Side-chain substitutions in a minibinder against an S1 domain protein

The target is a bacterial protein containing an S1 RNA-binding domain, and the chain shown may be only part of it.

Target sequence: MISKVTWNELKNILKKGSLIEGVIKKHEAYGVFVDIGYNFEGLIQITDFKDSGVMTPNEYPAIGEKVEAVVLGFKENNQQIWLGVKNSQIRAAKNNL

Starting minibinder, 63 residues: MEESLEELARKISDALNDSDGESETYYKLMEELEKQLNSPEVSEELKEEFREFIKALKKKIEQ

Structure prediction before any mutation:
């Protein structure tokens, strides 16, 4: 079941720097879309998987796989939650718990 | 003036993600990315990662 919110409400719920769980929804050449439990989706771009280099599409987590990701910010143009899964980002978010 | 490989990759990703992205912007950014990959400063491992990324992008756009 998807929680329905406005974009502004979602930005107040999902704080920059917080760790959230999602499910890989779709693969694109430039990243993966993530079902984050709301009526807006998350996006992990190929530049937000590794601390060095870029993720290659043949290495993406499978569609349906659960992922833990950090909220990096908000992509206003598309109303998407900008997510990252770099090891340094995950470690920093967990140290704040 | 010089953009890093990562910055170029992000700009290309943004252009495609925006759904109304500009073809000229995409091709210009791709040309710059491929030019920088030919630099002797770029490691073989990094070249391989970006070549796979470029291959996936070209497949998506051309099909």
């Amino acid at each position: 079941m998807i929680s329905k919110v406005t974009w502004n409400e979602l930005k107040n719920i999902l704080k920059k720097g917080s760790l959230i769980e999602g499910v890989i929804k779709k693969h694109e050449a430039y990243g993966v879309f993530v079902d984050i439990g709301y009526n807006f989706e998350g996006l992990i771009q190929i530049t937000d998987f590794k601390d060095s280099g870029v993720m290659t599409p043949n290495e993406y987590p499978a569609i349906g796989e659960k992922v833990e990701a950090v909220v990096l910010g908000f992509k206003e143009n598309n109303q998407q939650i900008w997510l990252g899964v770099k090891n340094s980002q995950i470690r920093a978010a967990k140290n704040n718990l | 003036m010089e953009e890093s490989l990562e910055e170029l990759a992000r700009k290309i990703s943004d252009a495609l993600n925006d759904s109304d992205g500009e073809s000229e912007t995409y091709y210009k950014l791709m040309e710059e990315l491929e030019k920088q990959l030919n630099s002797p400063e770029v490691s073989e491992e990094l070249k391989e990662e970006f070549r796979e990324f470029i291959k996936a992008l070209k497949k998506k756009i051309e099909q």

The target's site combines nonpolar surface (Ala29, Tyr30, Ile46, Val54), polar side chains (Gln45, Asn78, Gln80) and charges (Glu28, Lys50, Lys75, Lys86). The binder meets it with helices 1 and 3. All structures and changes in binding here are computed, not measured. Each step alters the parent sequence, meaning the best design so far.

Problem 1. Rank S13A against the parent sequence: which binds the target more strongly?

Solution. Neither; the two are predicted to be about equivalent, so the parent stays. In helix 1, binder Ser13 hydrogen-bonds to target Gln45 and the backbone of target Tyr30. Alanine gives up those bonds but rests against Tyr30, which may compensate.

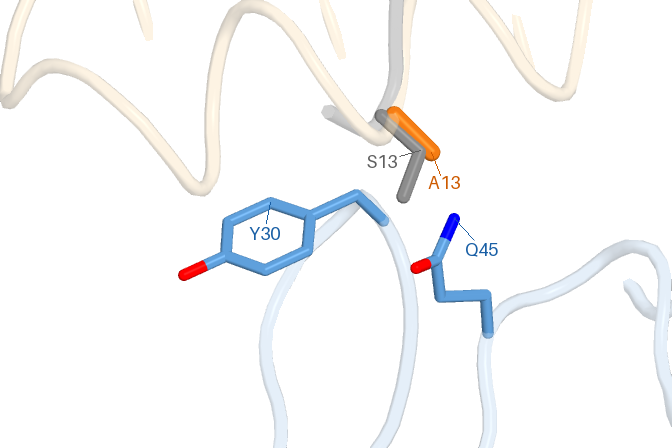
S13A beside target Tyr30 and Gln45, with the old side chain in gray, the new one in orange and target residues in blue. In every panel, a dashed line is a polar contact in that particular model; the text counts only contacts that most of the models share.

Problem 2. Is N17G positive, negative or null for affinity?

Solution. Strongly negative, by prediction, and it is dropped. Binder Asn17, in helix 1, lies against target Tyr30 and hydrogen-bonds to target Gln80. The variant cannot be placed reliably on the target. Glycine has no side chain to make either contact and may also loosen the helix.

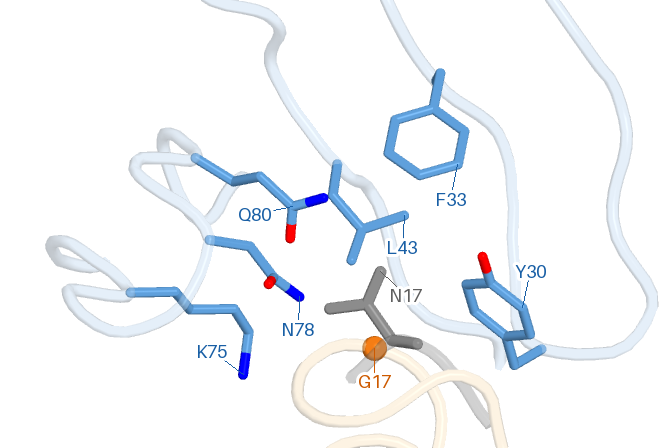
N17G among target residues including Tyr30, Asn78 and Gln80.

Problem 3. Following E49R, how does binding compare with that of the parent sequence?

Solution. It is predicted to be comparable, and the parent stays. In helix 3, binder Glu49 forms a salt bridge with target Lys50 and a hydrogen bond to the backbone of target Val54. Arginine leans on Val54 instead. Tolerance of this charge reversal suggests that the bridge is dispensable.

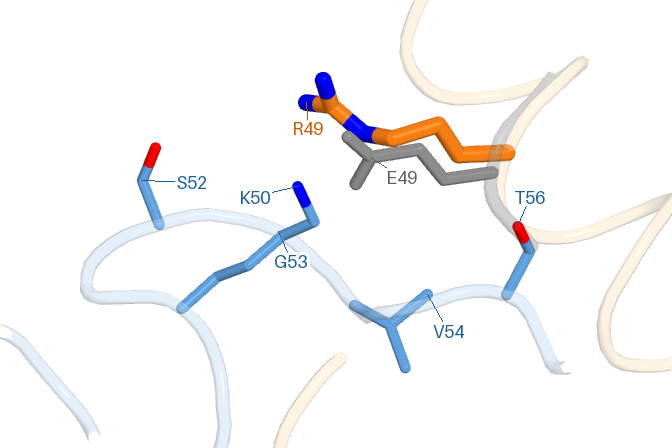
E49R near target Lys50, Val54 and Thr56.

Problem 4. Which binds more strongly, A9N/E49W or the parent sequence?

Solution. The parent, by a wide predicted margin, so it stays. Binder Ala9, in helix 1, only grazes target Ile46, Thr47 and Val54, while binder Glu49 bonds to target Lys50 and Val54. No dependable binding arrangement emerges for the variant. Asparagine may crowd a tight space, or tryptophan may be too bulky, but neither is tested alone.

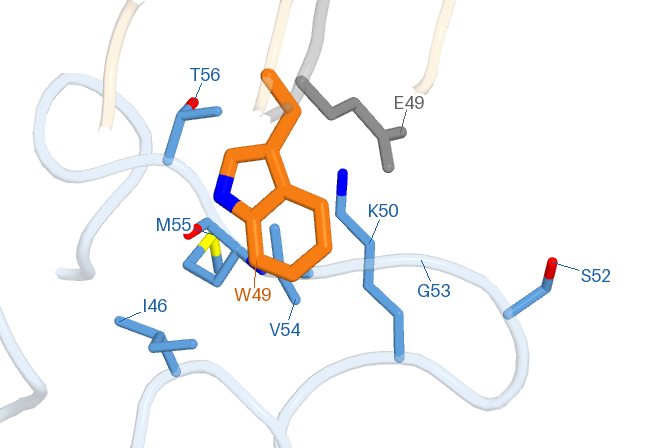
E49W near target Lys50 and Val54, with the variant laid onto the parent's pose.

Problem 5. Is R10T/S13Y positive, negative or null for affinity?

Solution. It is predicted to be strongly negative and is discarded. In helix 1, binder Arg10 lies against target Trp82, and binder Ser13 bonds to target Tyr30 and Gln45. The variant's placement is uncertain. A tyrosine ring may not fit where serine and alanine do, although losing the arginine could also matter.

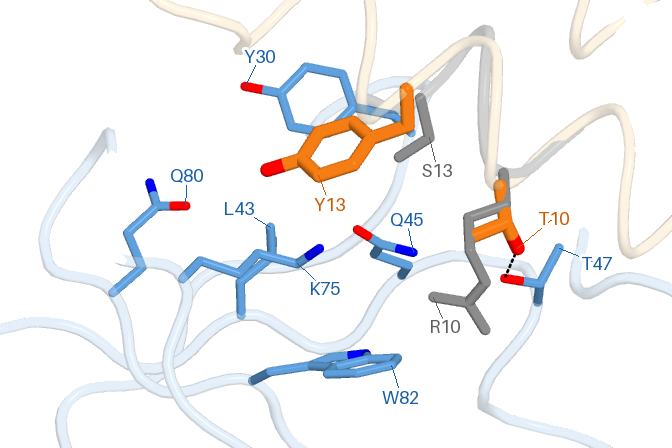
R10T/S13Y near target Tyr30, Gln45, Thr47 and Trp82.

Problem 6. Following D18N/F50Y, how does the binder compare with the parent sequence?

Solution. It is predicted to bind better, and both substitutions are carried forward. In helix 1, binder Asn18 keeps the hydrogen bond that aspartate makes to target Asn78. In helix 3, binder Tyr50 sits on target Val54 just as phenylalanine does. The pair removes a negative charge and adds a hydroxyl, but the unchanged contacts do not explain the gain, and neither substitution can take sole credit.

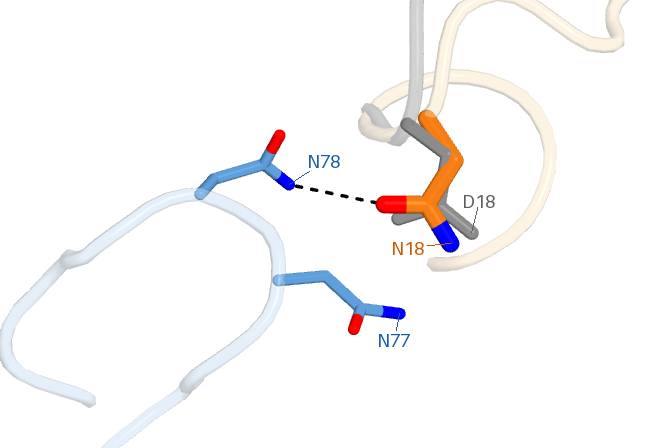
D18N beside target Asn77 and Asn78.

Problem 7. Rank F53I against the parent sequence: which binds more strongly?

Solution. The variant appears stronger in the prediction and becomes the parent. Binder Phe53, in helix 3, contacts target Ile46. Isoleucine keeps that contact and adds target Val54 and Thr56, while binder Leu57 now reaches target Tyr30. The smaller, branched side chain may let the helix settle more snugly onto this surface.

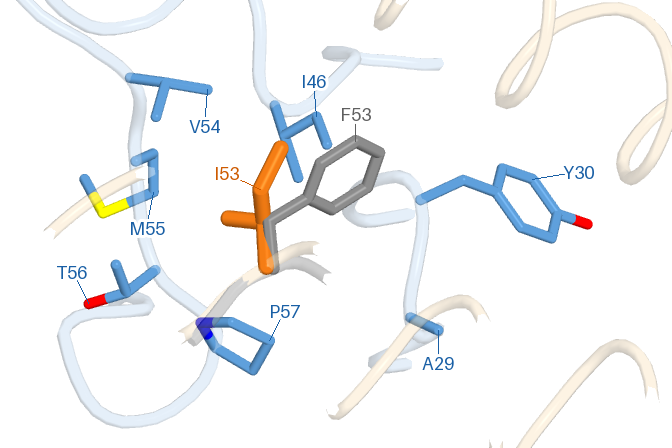
F53I among target residues including Ile46, Val54 and Thr56.

Problem 8. How does S13I rate for affinity: positive, negative or null?

Solution. Null, most likely, according to the prediction, so serine stays. Binder Ile13 trades serine's hydrogen bonds for packing against target Tyr30, Gln45 and Ile46. Binder Glu2 gains a hydrogen bond to the backbone of target Gly53, but binder Asp14 loses its bond to Gln45. Binder Arg10 settles on target Thr47, close to the like charge of target Lys86. Gains and losses plausibly cancel.

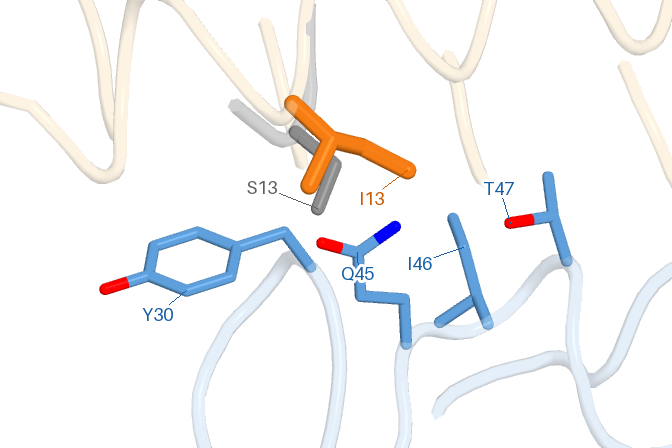
S13I beside target Tyr30, Gln45, Ile46 and Thr47.

Problem 9. After N17T, how does binding compare with that of the parent sequence?

Solution. It is predicted to be far worse, and asparagine stays. Binder Asn17 touches target Tyr30, hydrogen-bonds to target Gln80 and makes a backbone hydrogen bond with target Asn78. The variant yields no trustworthy complex. Threonine is polar too, but its short, branched side chain probably cannot reproduce the amide's geometry.

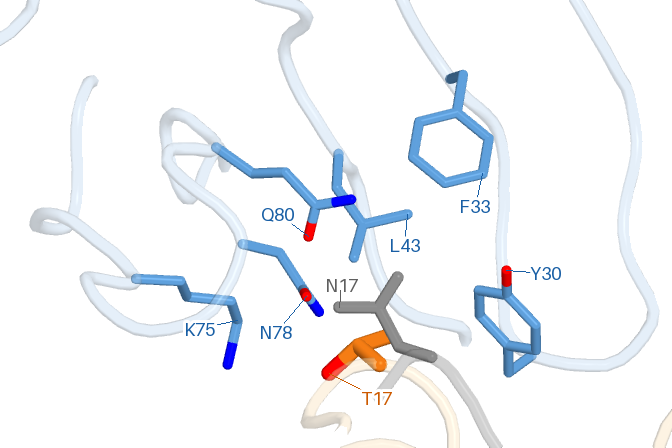
N17T near target Tyr30, Leu43, Asn78 and Gln80.

Problem 10. Between E6Q/D14Y and the parent sequence, which binds more strongly?

Solution. The parent is predicted to bind far more strongly and is retained. In helix 1, binder Glu6 rests on target Thr47 and pairs with target Lys86, while binder Asp14 pairs with target Lys75 and hydrogen-bonds to target Gln45. The variant has no reliable placement. Removing the acids that face these lysines is a likely cause, though tyrosine's bulk may contribute.

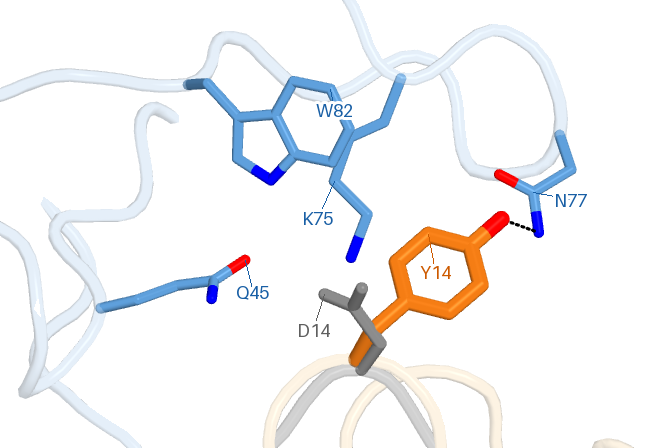
D14Y near target Gln45, Lys75, Asn77 and Trp82.

Problem 11. Is K60F positive, negative or null for affinity?

Solution. Strongly negative, as computed, so lysine stays. Binder Lys60, in helix 3, forms a salt bridge with target Glu28 and touches target Ala29. Phenylalanine lies against target His27, Glu28 and Ala29, and the binder shifts. Helix 1 gains packing against target Val54 and Gln45, but binder Asn18 loses its bond to target Asn78, and binder Glu49 its bonds to target Lys50 and Val54. The added packing apparently cannot repay the lost polar interactions.

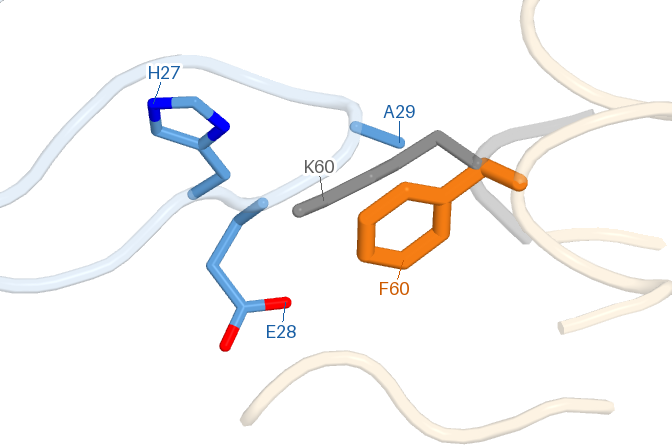
K60F beside target His27, Glu28 and Ala29, with the old binder laid onto the new pose.

Problem 12. Following N17Q, how does the binder compare with the parent sequence?

Solution. It is expected to bind far worse and is set aside. Binder Gln17 keeps the contact with target Tyr30 and the backbone bond with target Asn78, and adds target Leu43. However, the hydrogen bond to target Gln80 disappears, as does the one from binder Asn18 to Asn78. The extra methylene probably carries the amide out of position.

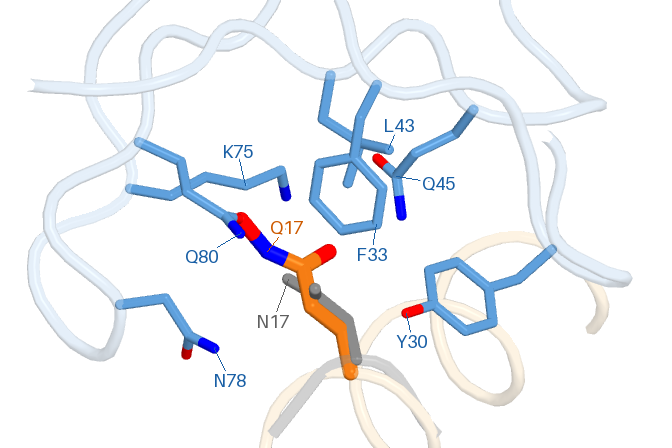
N17Q among target residues including Tyr30, Leu43, Asn78 and Gln80.

Problem 13. Rank E6L/Y50Q against the parent sequence: which binds more strongly?

Solution. The prediction heavily favors the parent, which stays. The variant's contacts cannot be assigned with confidence. Leucine cannot replace the salt bridge from binder Glu6 to target Lys86, and glutamine may cover target Val54 less well than binder Tyr50 does. Either or both could be responsible.

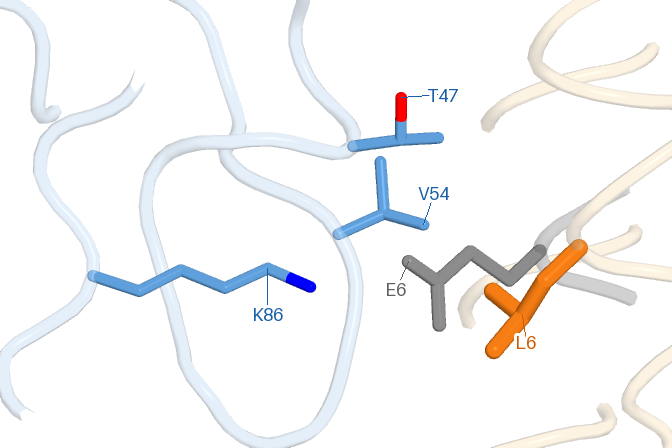
E6L near target Thr47, Val54 and Lys86.

Problem 14. How does R10F/L46K rate for affinity: positive, negative or null?

Solution. Negative, by prediction, and the pair is dropped. Binder Arg10 only brushes target Gln45 and Thr47, whereas phenylalanine packs against both and target Trp82. Binder Leu46, in helix 3, skims target Gly53, while lysine makes no lasting contact. Binder Asn17 gains target Leu43, but binder Asp14, Glu49 and Ile53 lose their links to target Gln45, Lys50 and Ile46, respectively. Those losses may outweigh the new packing, though the two substitutions' effects cannot be separated.

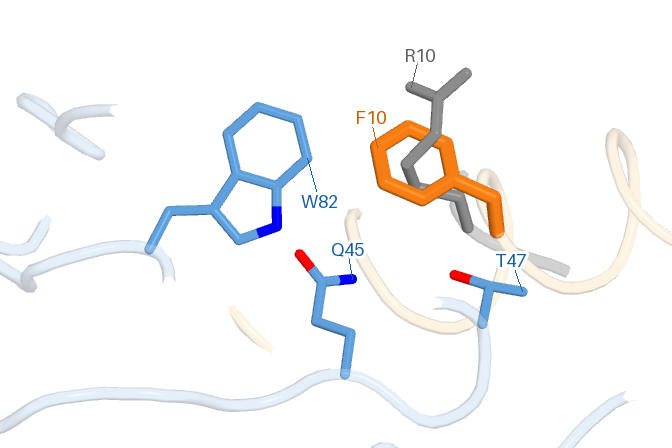
R10F beside target Gln45, Thr47 and Trp82.

Problem 15. After P40A, how does the binder compare with the parent sequence?

Solution. It is predicted to bind better and becomes the parent. Binder position 40 lies in a loop, where neither proline nor alanine consistently touches the target. Elsewhere, binder Leu46 now packs against target Gly53, and binder Glu49 against target Thr56. Releasing proline's backbone constraint may help the following helix seat itself.

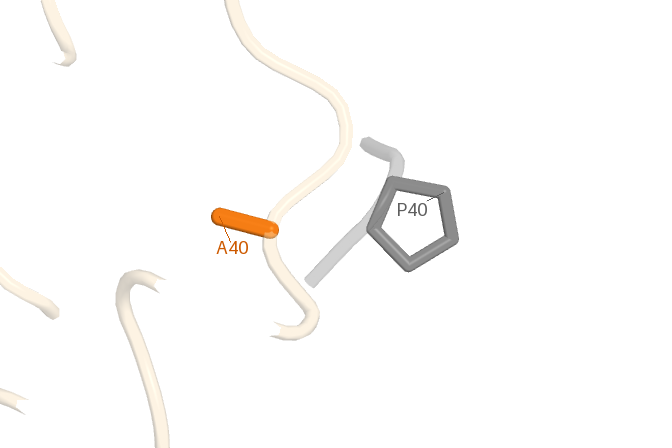
P40A, with the old binder laid onto the new pose and no target residue close enough to draw.

Problem 16. Which binds more strongly, E6D or the parent sequence?

Solution. The parent, by a large predicted margin, so glutamate stays. Binder Asp6 lacks glutamate's salt bridge to target Lys86 and scarcely reaches target Thr47. Binder Arg10 now lies near the like charge of Lys86, and binder Glu49 and Ile53 lose their packing against target Thr56. Since the charge is unchanged, side-chain length appears to matter here.

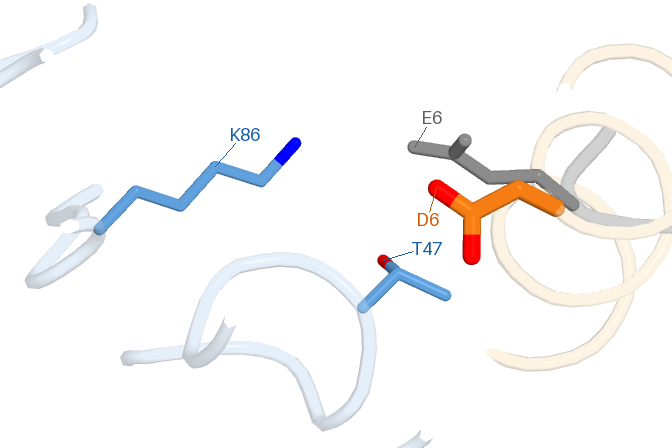
E6D beside target Thr47 and Lys86.

The best design overall carries D18N/P40A/F50Y/F53I. It is predicted to bind far better than the starting design, and its interface is modelled with confidence.

Final sequence: MEESLEELARKISDALNNSDGESETYYKLMEELEKQLNSAEVSEELKEEYREIIKALKKKIEQ

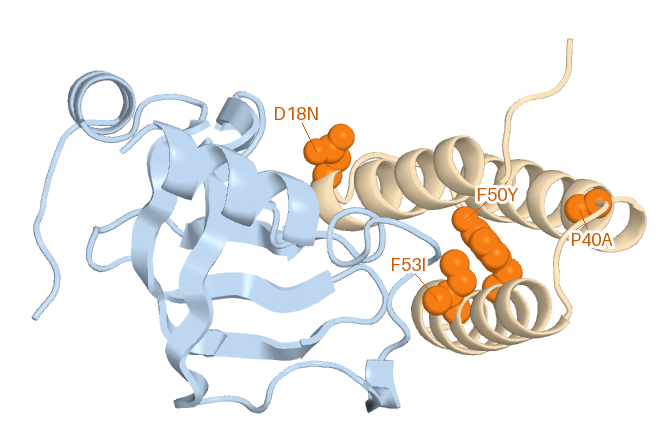
The whole final complex, with the target in pale blue, the binder in pale orange and the side chains that differ from the start as orange spheres.

On binder helix 1, the predictions favor polar side chains of a particular length. Binder Asn17 fits against target Tyr30 and Gln80, where glycine, threonine and even glutamine fare far worse. Binder Glu6 reaches target Lys86, which aspartate does not. Binder Asp14, opposite target Lys75, also looks worth keeping, although it is never changed alone.

On binder helix 3, they favor the branched, nonpolar Ile53 over phenylalanine against target Ile46, Val54 and Thr56, and the positive Lys60 opposite target Glu28. Binder Asn18 and Tyr50 are favored as a pair, and alanine is preferred to proline at loop position 40. Binder position 13 accepts alanine or isoleucine, and position 49 accepts arginine, without clear gain. The predictions argue against shortening the binder's Glu6, replacing its Asn17, or trading the salt bridge of its Lys60 for aromatic packing.